# Designing a minibinder against a LuxR family regulator

The target, a bacterial LuxR family transcriptional regulator or one domain of it: MTAPVATAGRRFVLIDDTATLRELLKDELARRFPGSTVLDFEDGKDGLAACIANPPDLLIVDLYLRDTDGRDIVRELRKRAIRIKVIVLTAHPDAGLPAELVGLGVAGFVDKNSPLDQIERAVQRVLEGGMFFSAAVPPPVPSHDSAPDLPRVGPEVLSEREKEVVRAVARGFLSKEVADQLGLSTRTVEKHRSRILAKLGLRDVPSLVRWCLRNGLG

The starting binder, 67 residues long: MKSRSERIAELIQKMYQRELKKYEEGELSEKSFEDMLRSLENMVYYLERMNPEQQEIFLRGLEKMLQ

The predicted pose of the binder on its target:
């Protein structure tokens, strides 16, 4: 009895030299995407050749392969103008890696040591046209040189006027633009920004953006 | 004229609004929307820890992917 060739479903290529992870992920992709085709490779060269010959809907590639670097695989695909969606798996995330991967057009970045369901969720998000960036594994104990995590101060500490300023700043408006919108001087807006950041225990606009996303003020 | 921090905020807001529209139109599940929010927060977390050269690479990459 021959198994039928998968019909018009999703096509995945998986490149990872960890046999256990490859088998688990193949099983899970087949379950989540019935009718899909999953081609898996332990060697980067073979996986790359497969992507060139018949580009998949999604490539899931380990960063450090025995024969090559997953980044070089992505670079080669981009050099050939093969525009496929890519998720990179890594066991050793660092702060510089996401910049490099996003610069290469990688849509997903997942810690290889994450639970399998996080990898599955990354696949779902990327296939939906989004991006998926897992957090780096935080240190078990905060280091003395680490910035603290976001304070747990909620939006209830802000007046409605302060919330208006917060939303505008988090959207990237200049203090002058916020001032025009609210009928204030630029100097007054800058004072509000400083007081709001201090009240929330935040240092800068990026941390304010992160706080807003967490607290539903976006 | 915009600082790098303001560029980060503007870009993250554009990404958020794009996904919010999909969610309001019923094209994203609640779980996918939650994952999107977490991913945006993680992107900002990484940006906070990057040097300026890395930040520029990351922001340009995101802008290209939004096109």
């Amino acid at each position: 009895m021959t198994a039928p060739v998968a019909t018009a479903g999703r096509r995945f290529v998986l490149i990872d030299d960890t046999a256990t992870l490859r088998e688990l992920l193949k099983d899970e992709l087949a379950r989540r995407f019935p009718g899909s085709t999953v081609l898996d490779f332990e060697d980067g060269k073979d996986g790359l050749a497969a992507c060139i010959a018949n580009p998949p809907d999604l490539l899931i590639v380990d960063l450090y392969l025995r024969d090559t670097d997953g980044r070089d695989i992505v670079r080669e695909l981009r050099k050939r103008a093969i525009r496929i969606k890519v998720i990179v798996l890594t066991a050793h995330p660092d702060a510089g890696l996401p910049a490099e991967l996003v610069g290469l057009g990688v849509a997903g970045f997942v810690d290889k040591n994450s639970p399998l369901d996080q990898i599955e969720r990354a696949v779902q998000r990327v296939l939906e046209g989004g991006m998926f960036f897992s957090a780096a594994v935080p240190p078990p104990v905060p280091s003395h040189d680490s910035a603290p995590d976001l304070p747990r101060v909620g939006p209830e500490v802000l007046s409605e006027r302060e919330k208006e300023v917060v939303r505008a700043v988090a959207r990237g408006f200049l203090s002058k633009e916020v001032a025009d919108q609210l009928g204030l001087s630029t100097r007054t807006v800058e004072k509000h920004r400083s007081r709001i950041l201090a009240k929330l225990g935040l240092r800068d606009v990026p941390s304010l953006v992160r706080w807003c996303l967490r607290n539903g003020l976006g | 004229m915009k600082s790098r921090s303001e560029r980060i905020a503007e870009l993250i807001q554009k990404m958020y609004q794009r996904e919010l529209k999909k969610y309001e139109e019923g094209e994203l599940s609640e779980k996918s929307f939650e994952d999107m929010l977490r991913s945006l927060e993680n992107m900002v977390y990484y940006l906070e820890r990057m040097n300026p050269e890395q930040q520029e690479i990351f922001l340009r990459g995101l802008e290209k992917m939004l096109q």

The site has two hydrophobic patches, one around target Pro98, Val102, Met131 and Phe133, the other around Pro206, Val209 and Leu213. Charged target residues, including Arg121, Arg125, Glu128 and Arg210, also meet the binder's three helices.

All structures and changes in binding described here are computed, not measured. Each candidate is made from, and compared with, the best design so far, called the reference.

## 1. Leu37 and Phe58

The binder takes histidine in place of Leu37 and tyrosine in place of Phe58. Leu37, in helix 2, grazes target Leu213, while Phe58, in helix 3, rests on target Pro98, Ala99 and Val102.

Predicted affinity falls sharply. His37 lies against Leu213, and Tyr58 keeps the old ring's neighbours. Both bring polar groups to hydrophobic surfaces, which may be costly, but their effects cannot be separated.

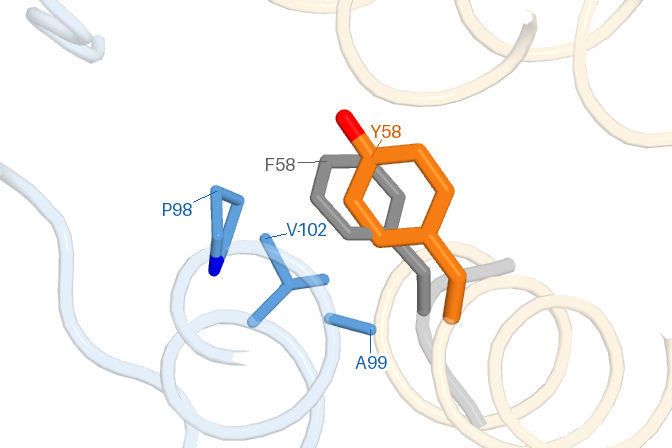
Tyrosine (orange) in place of Phe58 (gray), with target Pro98, Ala99 and Val102 (blue). Here and below, any dashes link polar atoms that lie close in one sampled model; the text follows the consensus of the predictions, so the two can differ.

## 2. Leu37

Isoleucine in place of Leu37 changes only the shape of the side chain beside target Leu213.

The candidate scores below the reference. Ile37 meets Leu213 more fully, but binder Glu41 no longer lies against target Arg210, and binder Glu48 loses its hydrogen bond to the target's Ser207 backbone. Branching close to the backbone may disturb how helix 2 sits.

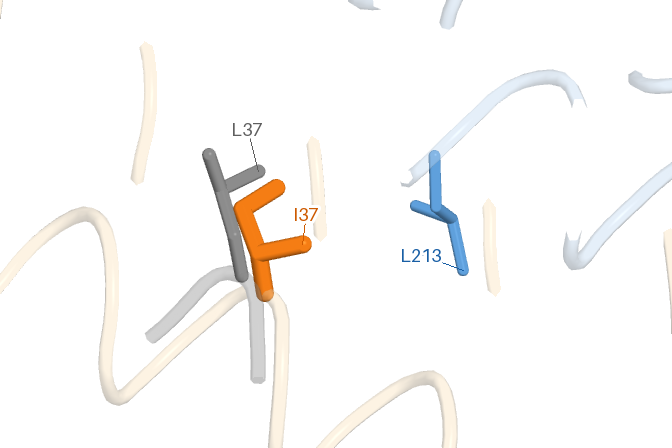
Isoleucine in place of Leu37, beside target Leu213.

## 3. Leu28

Binder Leu28, in the loop before helix 2, leans on target Glu128. This candidate has tyrosine in its place.

Computed binding goes down steeply. The model cannot place Tyr28 with confidence, so contacts offer no explanation.

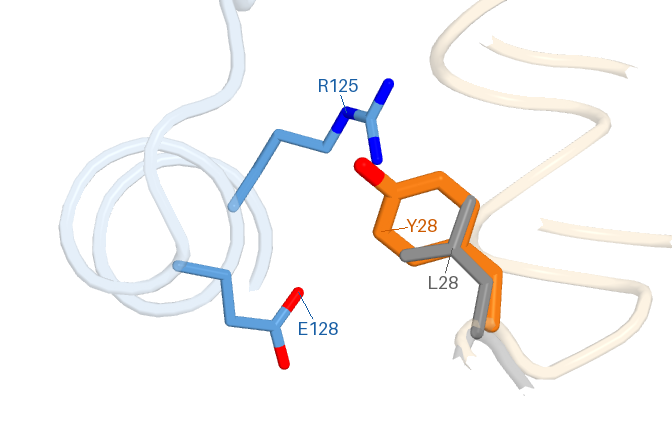
Tyrosine in place of Leu28, with target Arg125 and Glu128.

## 4. Leu28

Alanine in place of Leu28 shortens the side chain that meets target Glu128.

Predicted affinity is far lower than the reference's. Ala28 makes no lasting contact, and binder Ser32 loses its hydrogen bond to Glu128. Since a larger and a smaller residue both fare poorly, leucine's particular fit probably matters.

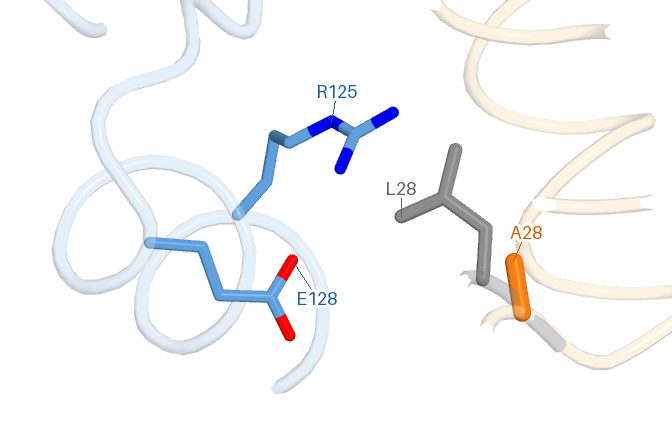
Alanine in place of Leu28, with target Arg125 and Glu128.

## 5. Met36

Helix 2 receives alanine in place of Met36, which only brushes target Arg125.

Predicted affinity rises, and this candidate becomes the reference. Ala36 is just as marginal a contact, and although binder Met65 now reaches target Val106, the contacts do not clearly explain the gain. Alanine's strong preference for helices may help.

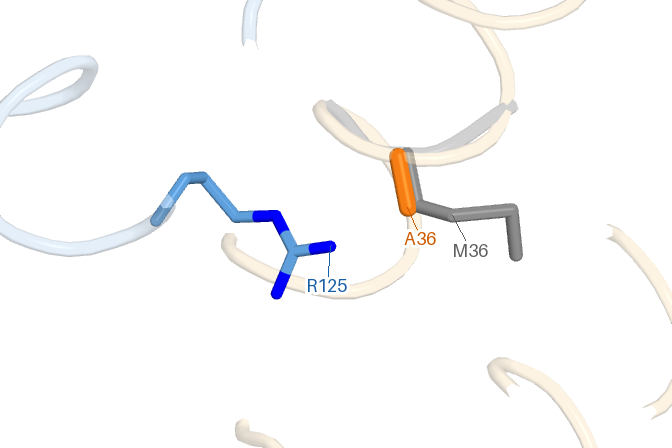
Alanine in place of Met36, near target Arg125.

## 6. Ile12, Tyr16 and Glu48

This candidate has threonine in place of Ile12, arginine in place of Tyr16 and leucine in place of Glu48. In helix 1, Ile12 touches target Val209 and Tyr16 touches target Gly218. Glu48, in helix 2, rests on target Pro206 and forms a salt bridge with Arg210, close to the like charge of Asp204.

By the model, the candidate is much less likely to bind. The binder shifts: Thr12 and Arg16 meet target Leu213, and Leu48 meets target Phe173, Pro206 and Val209. Losing the salt bridge and making helix 1 more polar could both contribute.

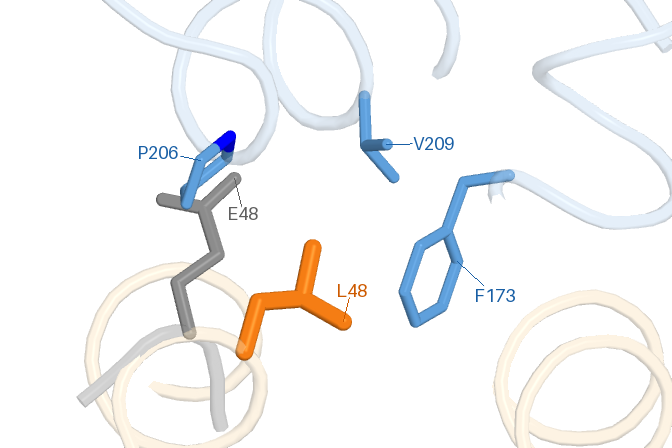
Leucine in place of Glu48, with target Phe173, Pro206 and Val209 and the old binder overlaid on the new pose.

## 7. Leu28 and Ile57

Arginine in place of Leu28 accompanies lysine in place of Ile57. Leu28 contacts target Glu128, while Ile57, in helix 3, skims target Ala99 and Gly103.

The pair scores far below the reference. Arg28 forms a salt bridge with Glu128 and hydrogen-bonds to its backbone, but also approaches the target's positive Arg125. Lys57 hardly touches the target. Repulsion and the loss of leucine's fit may outweigh the new bonds, though the lysine could share responsibility.

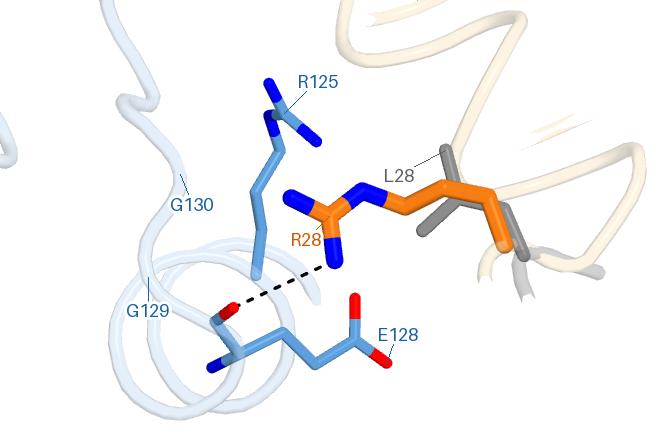
Arginine in place of Leu28, with target Arg125, Glu128, Gly129 and Gly130.

## 8. Met65

Helix 3 takes phenylalanine in place of Met65, which lies against target Gly105, Val106 and Met131.

Predicted affinity is essentially unchanged, and the reference stays. Phe65 keeps Met131 and exchanges the other neighbours for target Gly130, apparently an even trade.

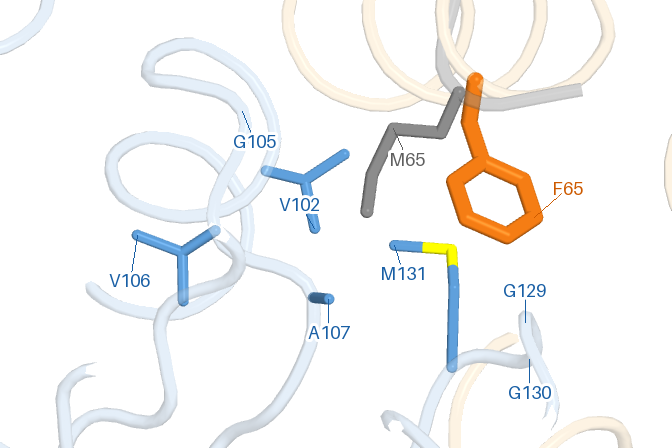
Phenylalanine in place of Met65, with target residues including Gly105, Val106, Gly130 and Met131.

## 9. Glu34, Ser39 and Met65

Here tyrosine in place of Glu34 and threonine in place of Ser39, both in helix 2, join phenylalanine in place of Met65. Glu34 has no stable contact, Ser39 hydrogen-bonds to the backbone of target Met131 and Phe133, and Met65 touches target Gly105, Val106 and Met131.

Computed binding goes up, and all three mutations enter the reference. The binder shifts, with Tyr34 hydrogen-bonding to target Asp204 and lying against Ala147, Pro148, Pro206 and Arg210. Thr39 keeps the bond to Phe133 and, with its extra methyl group, nestles against target Met131, Phe132 and Phe133. Phe65 again meets target Gly130 and Met131. Because Phe65 is neutral alone, the gain probably involves one or both helix 2 mutations.

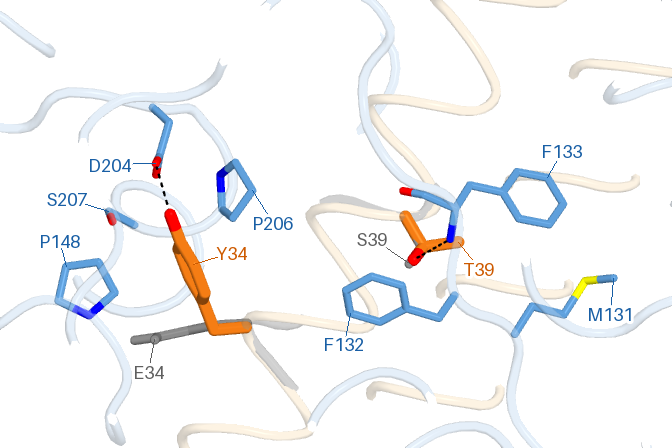
Tyrosine in place of Glu34 and threonine in place of Ser39, with target Met131 to Phe133, Asp204 and Pro206 and the old binder overlaid on the new pose.

## 10. Gln13, Glu24 and Lys31

The mutations are lysine in place of Gln13 and arginine in place of Glu24 in helix 1, and glutamine in place of Lys31 in helix 2. Gln13 hydrogen-bonds to the target's Arg171 backbone, Glu24 has no regular partner, and Lys31 touches target Ser146 and the like-charged Arg121.

The candidate scores about level with the reference and is set aside. Lys13 forms a salt bridge with target Glu177, while Arg24 and Gln31 hydrogen-bond to the target backbone at Gly218 and Ala147, respectively. Packing lost by binder Asn42, Tyr45 and Tyr46 may cancel these gains.

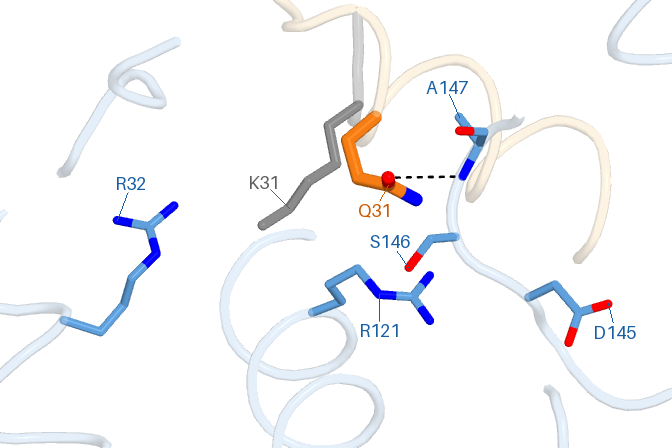
Glutamine in place of Lys31, with target residues including Arg121, Ser146 and Ala147.

## 11. Lys31 and Asp35

Helix 2 receives phenylalanine in place of Lys31 and tyrosine in place of Asp35. Both old residues meet target Arg121, Asp35 through a salt bridge.

Predicted affinity falls. Both rings lie against Arg121, and Tyr35 hydrogen-bonds to it, but the salt bridge is gone. Removing a negative charge beside target Arg121 and Arg125 is a plausible cause, although neither mutation is tested alone.

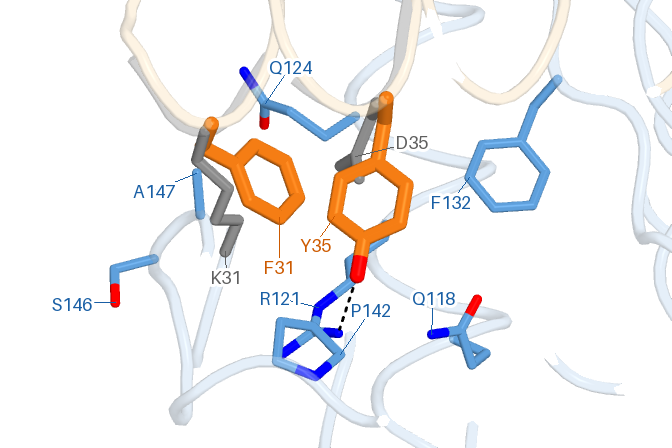
Phenylalanine in place of Lys31 and tyrosine in place of Asp35, with target Arg121, Gln124 and Phe132.

## 12. Tyr16

Phenylalanine in place of Tyr16 removes a hydroxyl group. In this reference, Tyr16 hydrogen-bonds to the target's Ala170 backbone and rests against Phe173 and Val209.

Computed binding holds about steady, so tyrosine stays. Phe16 lacks the hydrogen bond but still meets Phe173 and Val209, suggesting that the ring matters more than the hydroxyl.

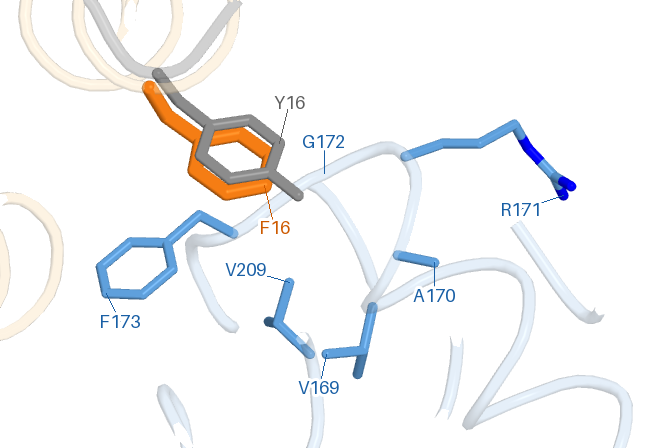
Phenylalanine in place of Tyr16, with target Ala170, Arg171, Phe173 and Val209.

## 13. Met43

This candidate has phenylalanine in place of Met43, a helix 2 residue touching target Phe133.

Predicted affinity is much the same, and the reference stands. Phe43 reaches target Met131 as well, but binder Thr39 loses its packing against Phe133. The ring may simply redistribute contact.

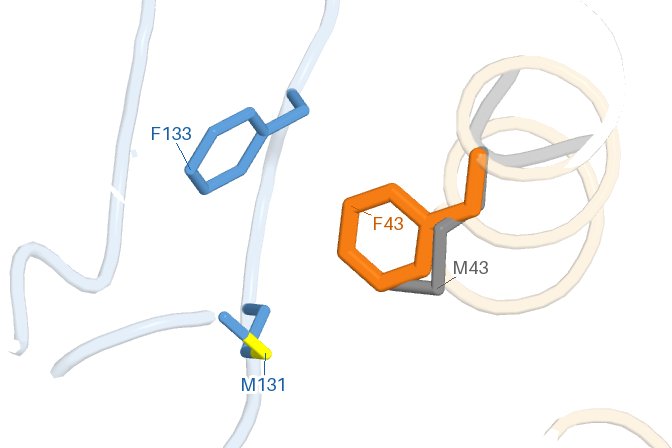
Phenylalanine in place of Met43, with target Met131 and Phe133.

## 14. Tyr16 and Lys31

Phenylalanine in place of Tyr16 is combined with glutamine in place of Lys31. Tyr16 contacts target Ala170, Phe173 and Val209, and Lys31 contacts target Arg121 and Ser146.

By the model, the candidate is about as likely to bind as the reference, and neither mutation is kept. Phe16 preserves the ring's packing, while Gln31 removes the like charge beside Arg121 and hydrogen-bonds to the target's Ala147 backbone. Since Phe16 is neutral alone, the glutamine seems to add little.

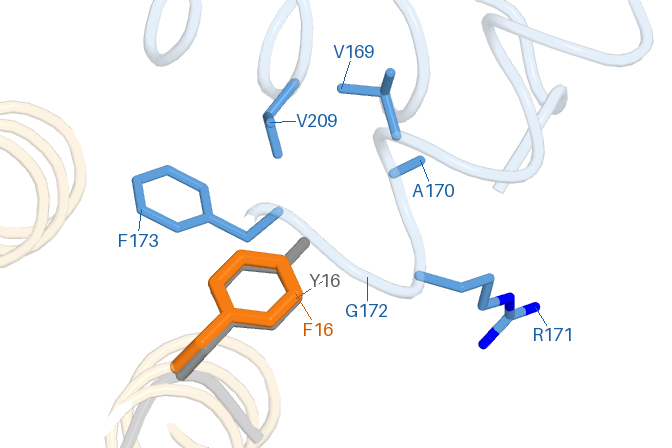
Phenylalanine in place of Tyr16, with target Val169 to Phe173 and Val209.

## 15. Met43 and Tyr45

Helix 2 takes phenylalanine in place of Met43 and isoleucine in place of Tyr45. The old residues touch target Phe133 and Ala136, respectively.

Predicted affinity is higher, and both mutations are kept. Phe43 contacts target Met131 and Phe133, and Ile45 lies against target Arg210. The binder shifts, restoring the contacts of its Ile12, Tyr16 and Leu28 with target Val209, Gly218 and Glu128. As Phe43 is neutral alone, Ile45 appears to make the difference, by itself or with Phe43, perhaps by letting the binder settle differently.

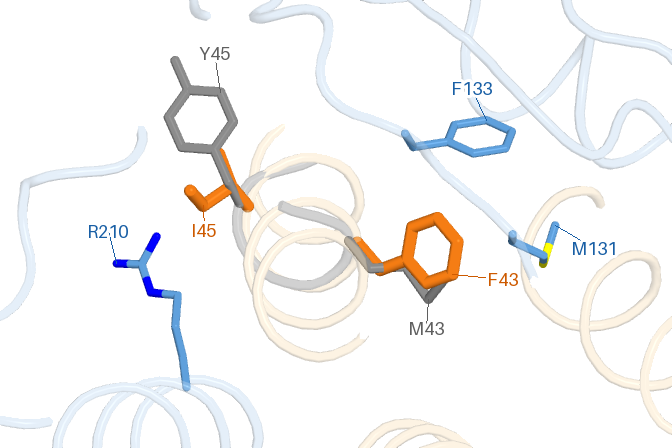
Phenylalanine in place of Met43 and isoleucine in place of Tyr45, with target Met131, Phe133 and Arg210 and the old binder overlaid on the new pose.

## What the predictions favor

The best design overall is candidate 15: MKSRSERIAELIQKMYQRELKKYEEGELSEKSFYDALRTLENFVIYLERMNPEQQEIFLRGLEKFLQ

It carries Tyr34, Ala36, Thr39, Phe43, Ile45 and Phe65. Its predicted affinity is far higher than the starting binder's, and its interface is modelled with confidence.

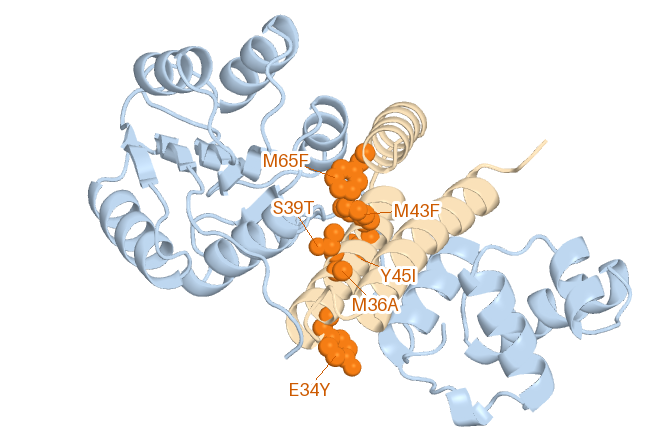
The final complex, with the target pale blue, the binder pale orange and the mutated side chains as orange spheres.

The predictions favor nonpolar side chains over both hydrophobic patches. Binder Phe43, Phe58, Leu62 and Phe65 cover the surface around target Val102 and Met131, while binder Ile12, Tyr16 and Val44 cover that around target Pro206, Val209 and Leu213. Binder Thr39, Asn42 and Tyr46 add hydrogen bonds to the target backbone at Phe133 and Ala135. Alanine is favored at binder position 36, and isoleucine at 45 alongside Phe43. Tyr34 has no clear contact in the final complex, so its role is uncertain.

At the charged parts of the site, the favored design keeps binder Leu28 against target Glu128 and offers acidic side chains to the target's arginines: Glu19 to Arg125, Asp35 to Arg121, Glu41 to Arg214 and Glu48 to Arg210.

The predictions disfavor replacing binder Leu28 or putting isoleucine at position 37. Combined mutations also argue, less directly, against polar groups on the hydrophobic patches and against giving up the salt bridges of Asp35 and Glu48. An added hydrogen bond or salt bridge does not by itself ensure higher predicted affinity.